Substitutions in a minibinder against a peptidase M20 family protein

The target was a peptidase M20 dimerisation domain-containing protein from Gammaproteobacteria.

Target sequence: MLESNGQSIGVVNAIVGQRRYTVTLNGESNHAGTTPMGYRRDTVYAFSRICHQSVEKAKKMGDPLVLTFGKVEPRPNTVNVVPGKTTFTIDCRHTDATVLRDFTQQLENDMRAICDEMDIGIDIDLWMDEEPVPMNKEPGRHPDRIV

Starting binder: GEKFFSKKQFKEMLKYLIEKLKENEKFRERYGGEEGLEERLQRLINNSVNTVKSDEISEEKVKDRMELLAEYLMPDEDMDFSDEIVEIVDEFSQ

This is the structural model for those sequences.
């Protein structure tokens, strides 16, 4: 919880913009006990590289940029199989439309570069693209205030 | 193979989903009395449709986006609209 005033973290005087994705990584499912590390197209490993690099960049950008990988679903999700497909979500928010768009465009480029290096297929589906809304002379309540 | 829908069909499916959500008691509890709710819901529908860059959207992505929108609006983990989503999409697949 990032709030410091007890209310809904009414910390911003503007509605944050948000870009949300579903990303699907396609590699190859293999038996974990017999597949040499050099032959793997492990989609959880690819996700881990994407997540680590992107979160580090978000930290360097600093507030008010937030970046969350809130759902990660490896397939077949079985203890003895290298996961050949991983679907995950991205939630990125910022108060400045240009910063948000530029950061997420770089994120898309970085994901494609990592996957290309690893010979892993990637489908990037942007499903929500809301620009920030500056506060104005509205009635003083805005139902879309986002923490 | 996979079935595709126009952006117009996708928009209508989102509208039907929103109507199903409004019928839910927990939705009404969560959003009852929110000023500007209808404008917000319309904006979310339009935003999701506008992110479709091609003329068509696959059935798989329609279902995925409808589930994501429902989860966005009803983030509590005990809410599940998967059956309603399948029913809506099946009607448009005829």
């Amino acid at each position: 919880m990032l709030e410091s005033n007890g209310q809904s973290i009414g910390v911003v005087n503007a509605i944050v913009g948000q870009r949300r994705y579903t990303v699907t990584l396609n590699g190859e499912s293999n038996h974990a006990g017999t597949t040499p590390m050099g032959y793997r197209r492990d989609t959880v490993y690819a996700f881990s590289r994407i997540c680590h690099q992107s979160v580090e960049k978000a930290k360097k950008m600093g507030d008010p940029l937030v970046l969350t990988f809130g759902k990660v679903e490896p397939r077949p999700n079985t203890v003895n199989v290298v996961p050949g497909k991983t679907t995950f979500t991205i939630d990125c928010r910022h108060t400045d439309a240009t910063v948000l768009r530029d950061f997420t465009q770089q994120l898309e480029n970085d994901m494609r570069a990592i996957c290309d290096e690893m010979d892993i297929g990637i489908d990037i589906d942007l499903w929500m693209d809301e620009e920030p809304v500056p506060m104005n002379k509205e009635p003083g309540r805005h139902p879309d205030r986002i923490v | 193979g996979e079935k595709f829908f126009s952006k117009k069909q996708f928009k209508e499916m989102l509208k039907y989903l929103i109507e199903k959500l409004k019928e839910n008691e927990k939705f009404r509890e969560r959003y009852g009395g929110e000023e500007g709710l209808e404008e917000r819901l319309q904006r979310l529908i339009n935003n999701s449709v506008n992110t479709v860059k091609s003329d068509e959207i696959s059935e798989e992505k329609v279902k995925d986006r409808m589930e994501l929108l429902a989860e966005y609006l009803m983030p509590d983990e005990d809410m599940d609209f998967s059956d309603e989503i399948v029913e809506i999409v099946d009607e448009f697949s005829q």

All structures and outcomes here came from computational prediction, and no binding was measured experimentally.

The first design combined E34Y, S48I and E67A, and it outperformed the starting binder in silico. The binder's loop residue Glu34 had made no stable contact, whereas Tyr34 lay against the target's Pro143 and Ile146 and hydrogen-bonded to the Pro143 backbone. On helix 3, Ser48 had only grazed the target's Trp127, but Ile48 packed against both Trp127 and Met128. Position 67 stayed off the interface. Better cover of these nonpolar side chains probably helped, and this became the working design.

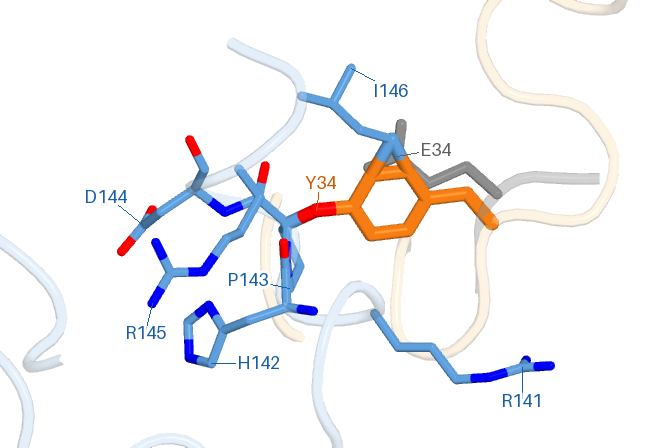
E34Y beside target residues Arg141 to Ile146, with the old side chain gray, the new one orange and the target's residues blue. Throughout, dashed lines are the polar contacts of just the one model drawn; a bond that most other predictions lack is treated as absent in the text.

With R40V, D76G and D90E, the binder underperformed the working design by a wide margin in silico. Arg40, on helix 3, had formed a salt bridge with the target's Glu130 and rested on Asp144, while valine scarcely reached Pro143. The binder's Arg43 also lost its salt bridge to Asp144. Those losses may have mattered, though the other substitutions, both away from the target, could have affected the fold.

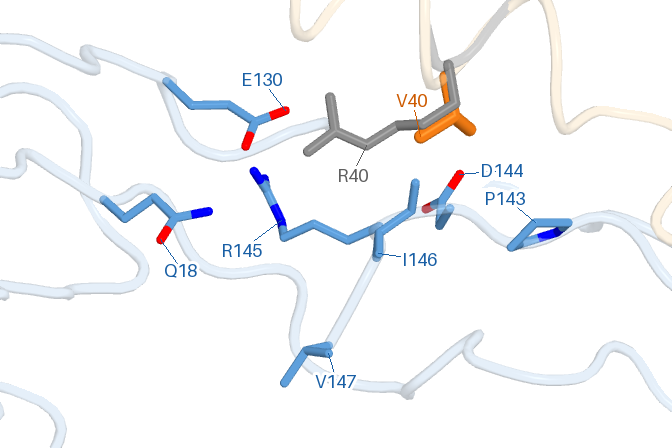
R40V with the target's Glu130, Pro143 and Asp144.

A design carrying Y31F, T51Y and R65L fell far short in silico, and no reliable complex was predicted. Tyr31, on helix 2, had lain against the target's Ile146 and Val147. Thr51 on helix 3 and Arg65 on helix 4 had both hydrogen-bonded to the backbone of the target's Leu126, with Arg65 also pairing with Asp125. Leucine can supply neither polar interaction, and tyrosine may have been too bulky at 51.

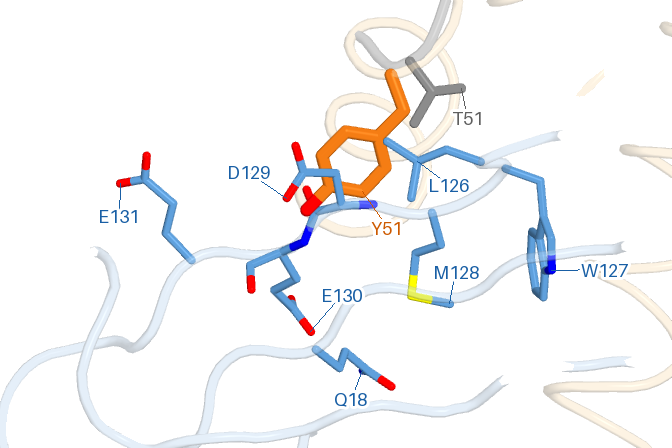
T51Y overlaid on the earlier pose, near the target's Leu126, Trp127 and Met128.

R43N and D64Y together performed on a par with the working design in silico and were not kept. On helix 4, Tyr64 removed a negative charge near the target's Asp125, packed on Thr22 and Thr87, and hydrogen-bonded to Glu73. On helix 3, however, Asn43 gave up the salt bridge to the target's Asp144, so gains and losses may have cancelled.

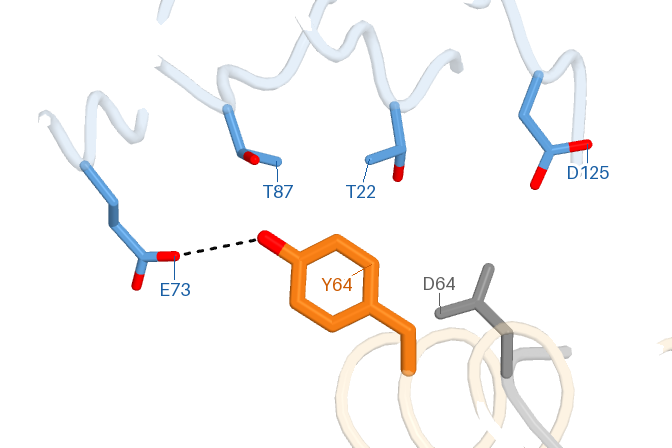
D64Y among the target's Thr22, Glu73, Thr87 and Asp125.

The pair E35D and R40M underperformed in silico. Methionine could not replace Arg40's salt bridge to the target's Glu130 and found no lasting contact, while shortening loop residue 35 removed only a glancing touch on the target's Arg141. The binder shifted, and its Tyr31 and Tyr34 came off the target's Ile146.

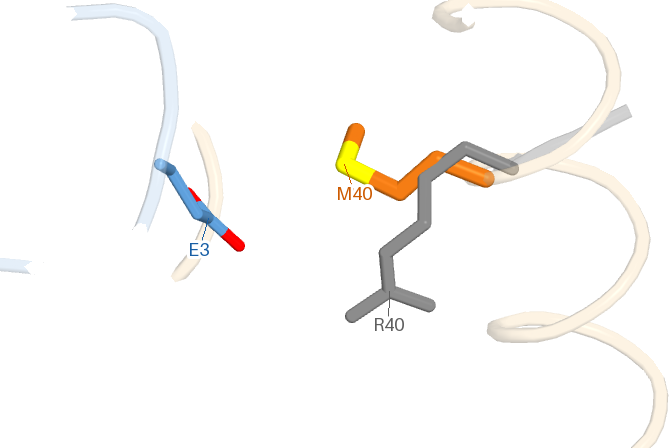
R40M with the old binder overlaid on the new pose, and the target's Glu3.

Next came R40H, R65L and L68V, which heavily underperformed in silico. The binder docked differently, with His40 on the target's Val133 and Val68, on helix 4, against Arg20, Trp127 and Met128. Leu65 still touched the target's Trp127, but the bonds to Asp125 and Leu126 were gone, as was the salt bridge to Glu130. Nonpolar contact apparently did not make up for them.

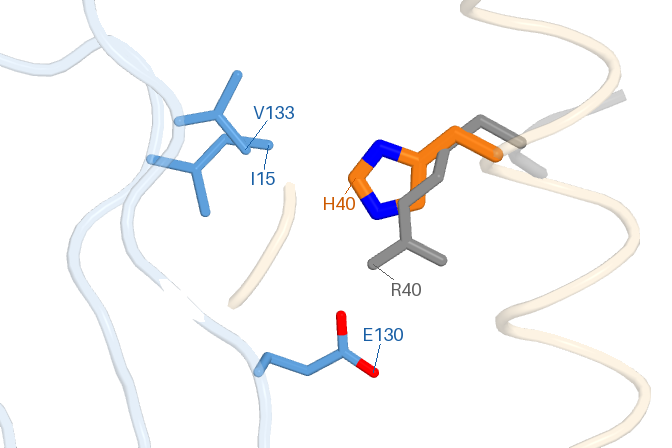
R40H with the old binder overlaid on the new pose, near the target's Ile15, Glu130 and Val133.

The combination of R40Y, K61R and D64T outperformed the working design in silico and replaced it. On helix 4, Lys61 had paired with the target's Asp125, whereas arginine's broader charged group engaged both Asp123 and Asp125. Thr64 hardly met the target but removed a like charge near Asp125. In a shifted pose, Tyr40 traded the Glu130 salt bridge for packing on the target's His142. A better charge match to the aspartates was a plausible cause, although no substitution was tested alone.

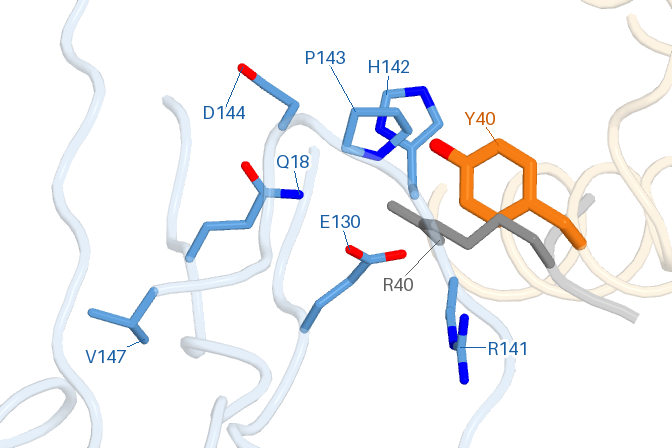
R40Y with the target's Glu130, His142 and Asp144.

Introducing Y40F, L44R and L68I made the binder underperform severely in silico, with no dependable pose. Leu44, on helix 3, had packed on the target's Met128, and Leu68 on Trp127. A charge placed against methionine seemed the likeliest problem, but the lost hydroxyl at 40 and altered branching at 68 could have contributed.

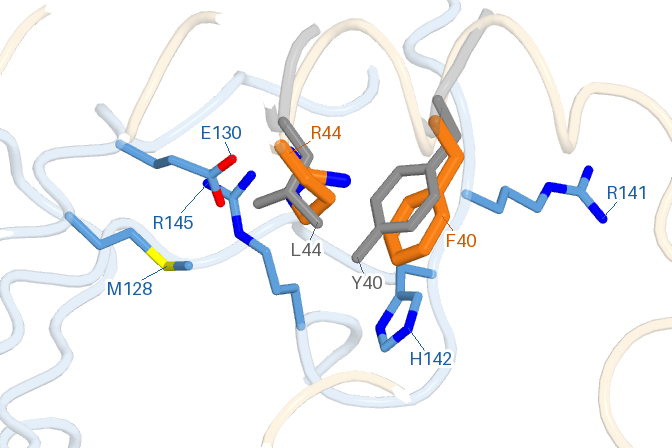
Y40F and L44R overlaid on the earlier pose, near the target's Met128, Glu130 and His142.

I48L, L68I and L69I also underperformed markedly in silico. The binder adopted another pose, in which Leu48 and Ile68 still met the target's Trp127, Ile68 also reached Arg20, and Ile69, on helix 4, packed on Met128. These contacts did not explain the drop. Since the substitutions only exchanged isomers, side-chain shape presumably mattered, either for fit or for helix stability.

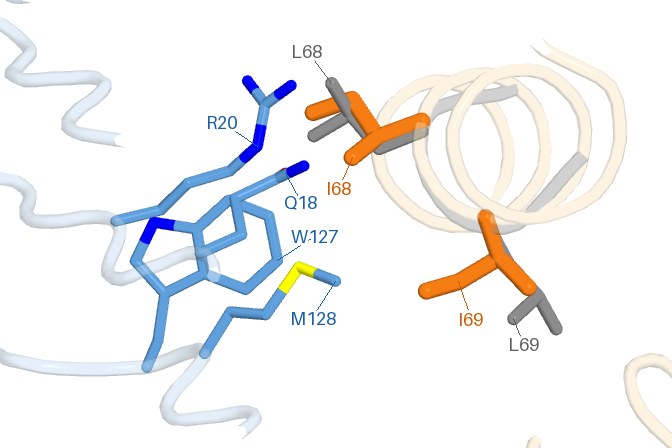
L68I and L69I with the old binder overlaid on the new pose, near the target's Arg20, Trp127 and Met128.

A design with Y34W, Y40W and T64G greatly underperformed in silico and could not be placed with confidence. Tyr34 had been packing on the target's Arg141 and His142 and bonding to their backbone, with Tyr40 also on His142. The larger indole rings may have crowded this loop, and glycine may have loosened helix 4.

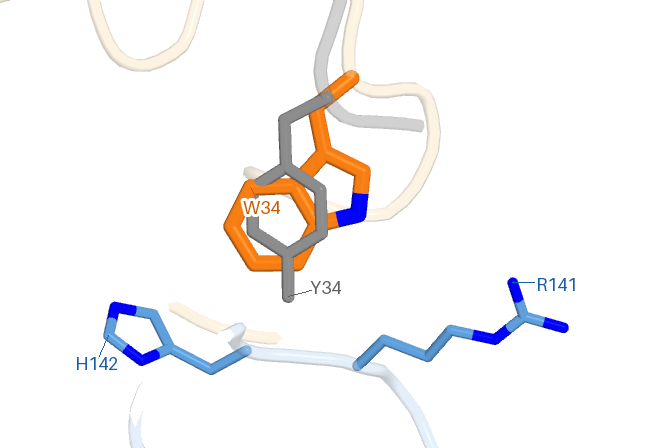
Y34W overlaid on the earlier pose, beside the target's Arg141 and His142.

For N47K, T64L and R65N, the result was again a large underperformance in silico, without a credible complex. Asn47, on helix 3, had hydrogen-bonded to the backbone of the target's Asp129 and packed on Asp129 and Glu130. Lysine suited those acids in charge but perhaps not in geometry. Asn65 lacked the charge and reach of arginine, while position 64 had little contact to lose.

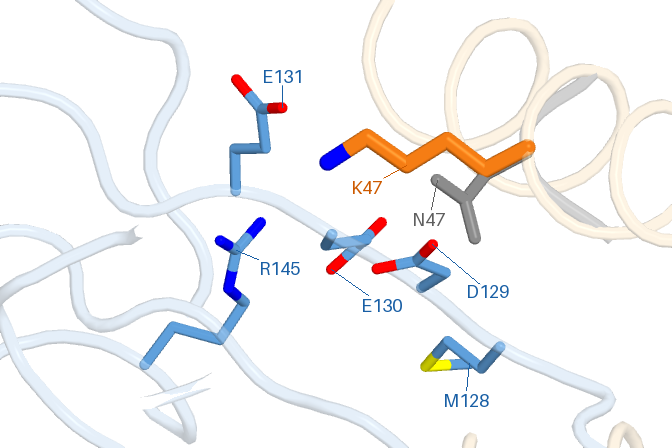
N47K overlaid on the earlier pose, near the target's Asp129 and Glu130.

T51P with R65A substantially underperformed in silico and gave no trustworthy pose. Both substitutions removed side chains that had bonded to the target's Leu126 backbone and packed on Trp127. Alanine also forfeited the Asp125 salt bridge, and proline probably distorted helix 3.

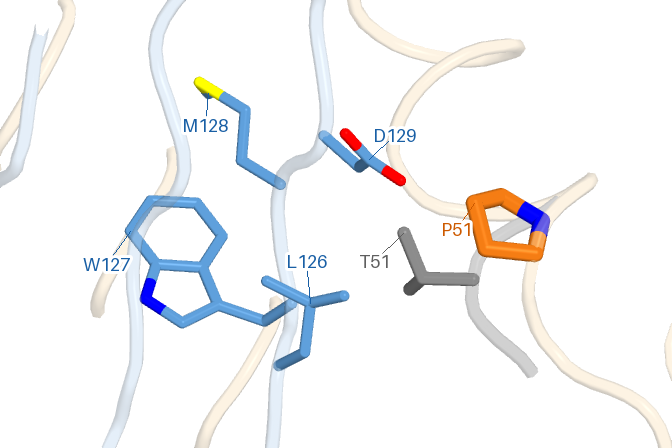
T51P overlaid on the earlier pose, beside target residues Leu126 to Asp129.

Y31Q and Y34Q left the binder far behind the working design in silico. Tyr31 had only brushed the target's His142, but Tyr34 had held both Arg141 and His142. Neither glutamine kept a stable contact and the binder docked elsewhere, suggesting that hydrogen-bonding capacity was no substitute for a ring here.

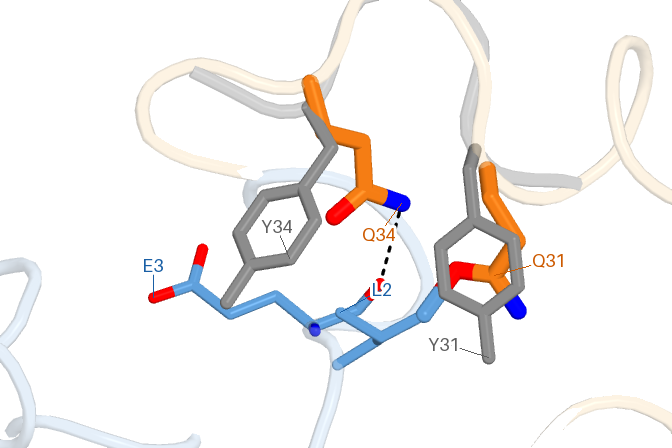
Y34Q and Y31Q with the old binder overlaid on the new pose, and the target's Leu2 and Glu3.

The design bearing T51G and Y72E underperformed sharply in silico, with no convincing placement. Tyr72, on helix 4, had hydrogen-bonded to the target's Gln18 and packed against Arg20, Met128 and His142. Glutamate would have brought charge to a partly nonpolar site, while glycine removed the side chain that Thr51 had set against the target's strand.

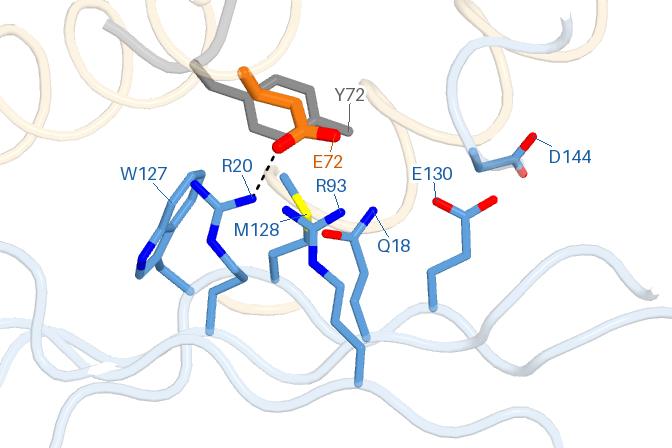
Y72E with the target's Gln18, Arg20 and Met128.

Y34W, I48Y and L68G together underperformed by a long way in silico. In a different pose, Trp34 lay on the target's Ile15, Met135 and Asn136. Tyr48 packed on Met128 instead of Trp127, and Gly68 offered almost no contact. Dismantling the aliphatic cover over the target's Trp127 may have let the binder move.

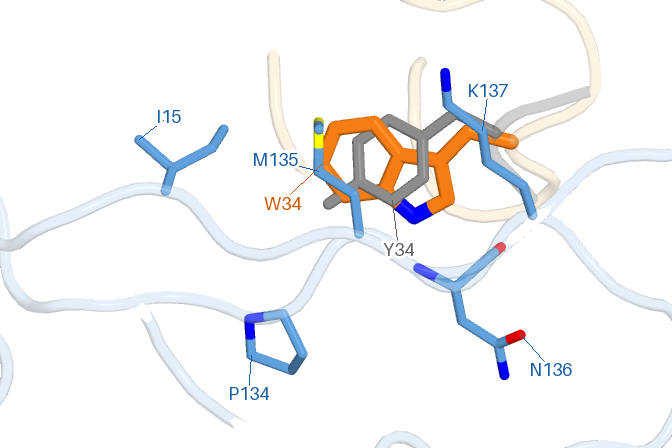
Y34W with the old binder overlaid on the new pose, near the target's Ile15, Met135 and Asn136.

With F10Y and Y40V, the binder outperformed the working design in silico, and both were carried forward. Position 10, on helix 1, touched the target neither before nor after. The pose shifted, and where Tyr40 had rested on the target's His142, Val40 packed along Pro143, Asp144, Arg145 and Ile146. The binder's Tyr31, Tyr72 and Leu73 also closed around Ile146, which probably helped. Valine at 40 had appeared in a much poorer design earlier, so its value seemed to depend on the accompanying residues.

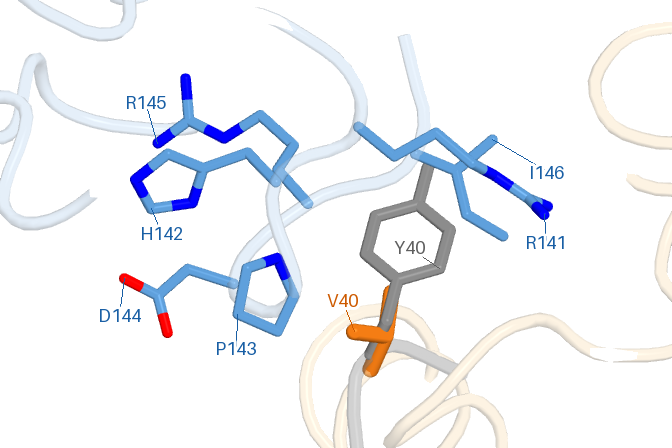
Y40V beside target residues Arg141 to Ile146.

Y31D and Y72F strongly underperformed the new working design in silico, yielding no reliable pose. Both tyrosines had packed on the target's Ile146, and Tyr72 had hydrogen-bonded to its backbone. Aspartate would have put a charge beside that nonpolar side chain, and phenylalanine lacked the hydroxyl, so either could have been responsible.

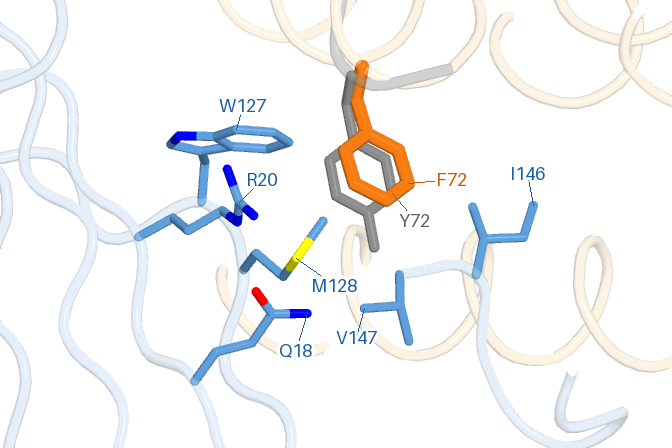
Y72F overlaid on the earlier pose, near the target's Arg20, Met128 and Ile146.

V40R, N47R and L68E underperformed badly in silico, and the complex was again uncertain. The substitutions put charges where the binder had met the target's Pro143 to Ile146 loop, Asp129 backbone and Trp127. Arginine had served at 40 in earlier working designs, so the loss of Asn47 or a glutamate against tryptophan seemed more suspect.

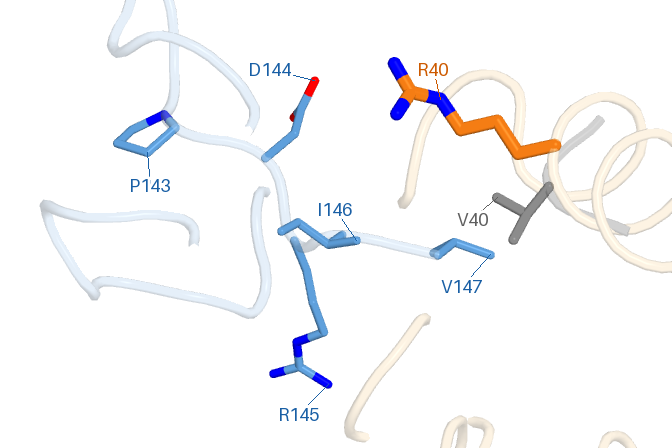
V40R beside target residues Pro143 to Val147.

The best design overall was the one obtained with F10Y and Y40V. Relative to the start, it carried F10Y, E34Y, R40V, S48I, K61R, D64T and E67A. It far outperformed the starting binder in silico, with a confidently predicted interface.

Final binder: GEKFFSKKQYKEMLKYLIEKLKENEKFRERYGGYEGLEEVLQRLINNIVNTVKSDEISEERVKTRMALLAEYLMPDEDMDFSDEIVEIVDEFSQ

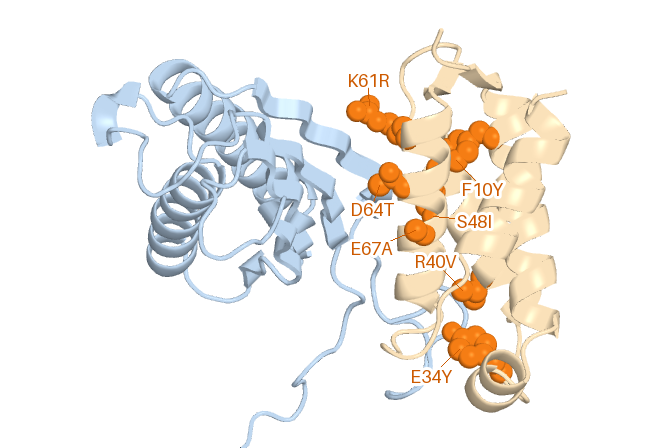
The final complex, with the target pale blue, the binder pale orange and side chains that differ from the start as orange spheres.

The predictions favored a binder that laid helices 3 and 4 over the target's strand from Asp123 to Glu130. The binder's aliphatic Leu44, Ile48 and Leu68 covered the target's Trp127 and Met128, while Asn47, Thr51 and Arg65 hydrogen-bonded to the strand's backbone. Arginines at binder positions 61 and 65 matched the target's acidic Asp123 and Asp125, with a neutral residue at 64, and the binder's Glu71 paired with the target's Lys71. For the target's Pro143 to Ile146 loop, the predictions favored tyrosines at binder positions 31, 34 and 72, a compact valine at 40 and leucine at 73.

They disfavored designs that replaced Asn47, Thr51 or Arg65, put charges on the nonpolar patches, introduced glycine or proline into the interface helices, or exchanged the tyrosines at 31, 34 and 72. Even conservative changes around the target's Trp127 fared poorly. Because substitutions always came in groups, these preferences remained inferences about the combinations tried.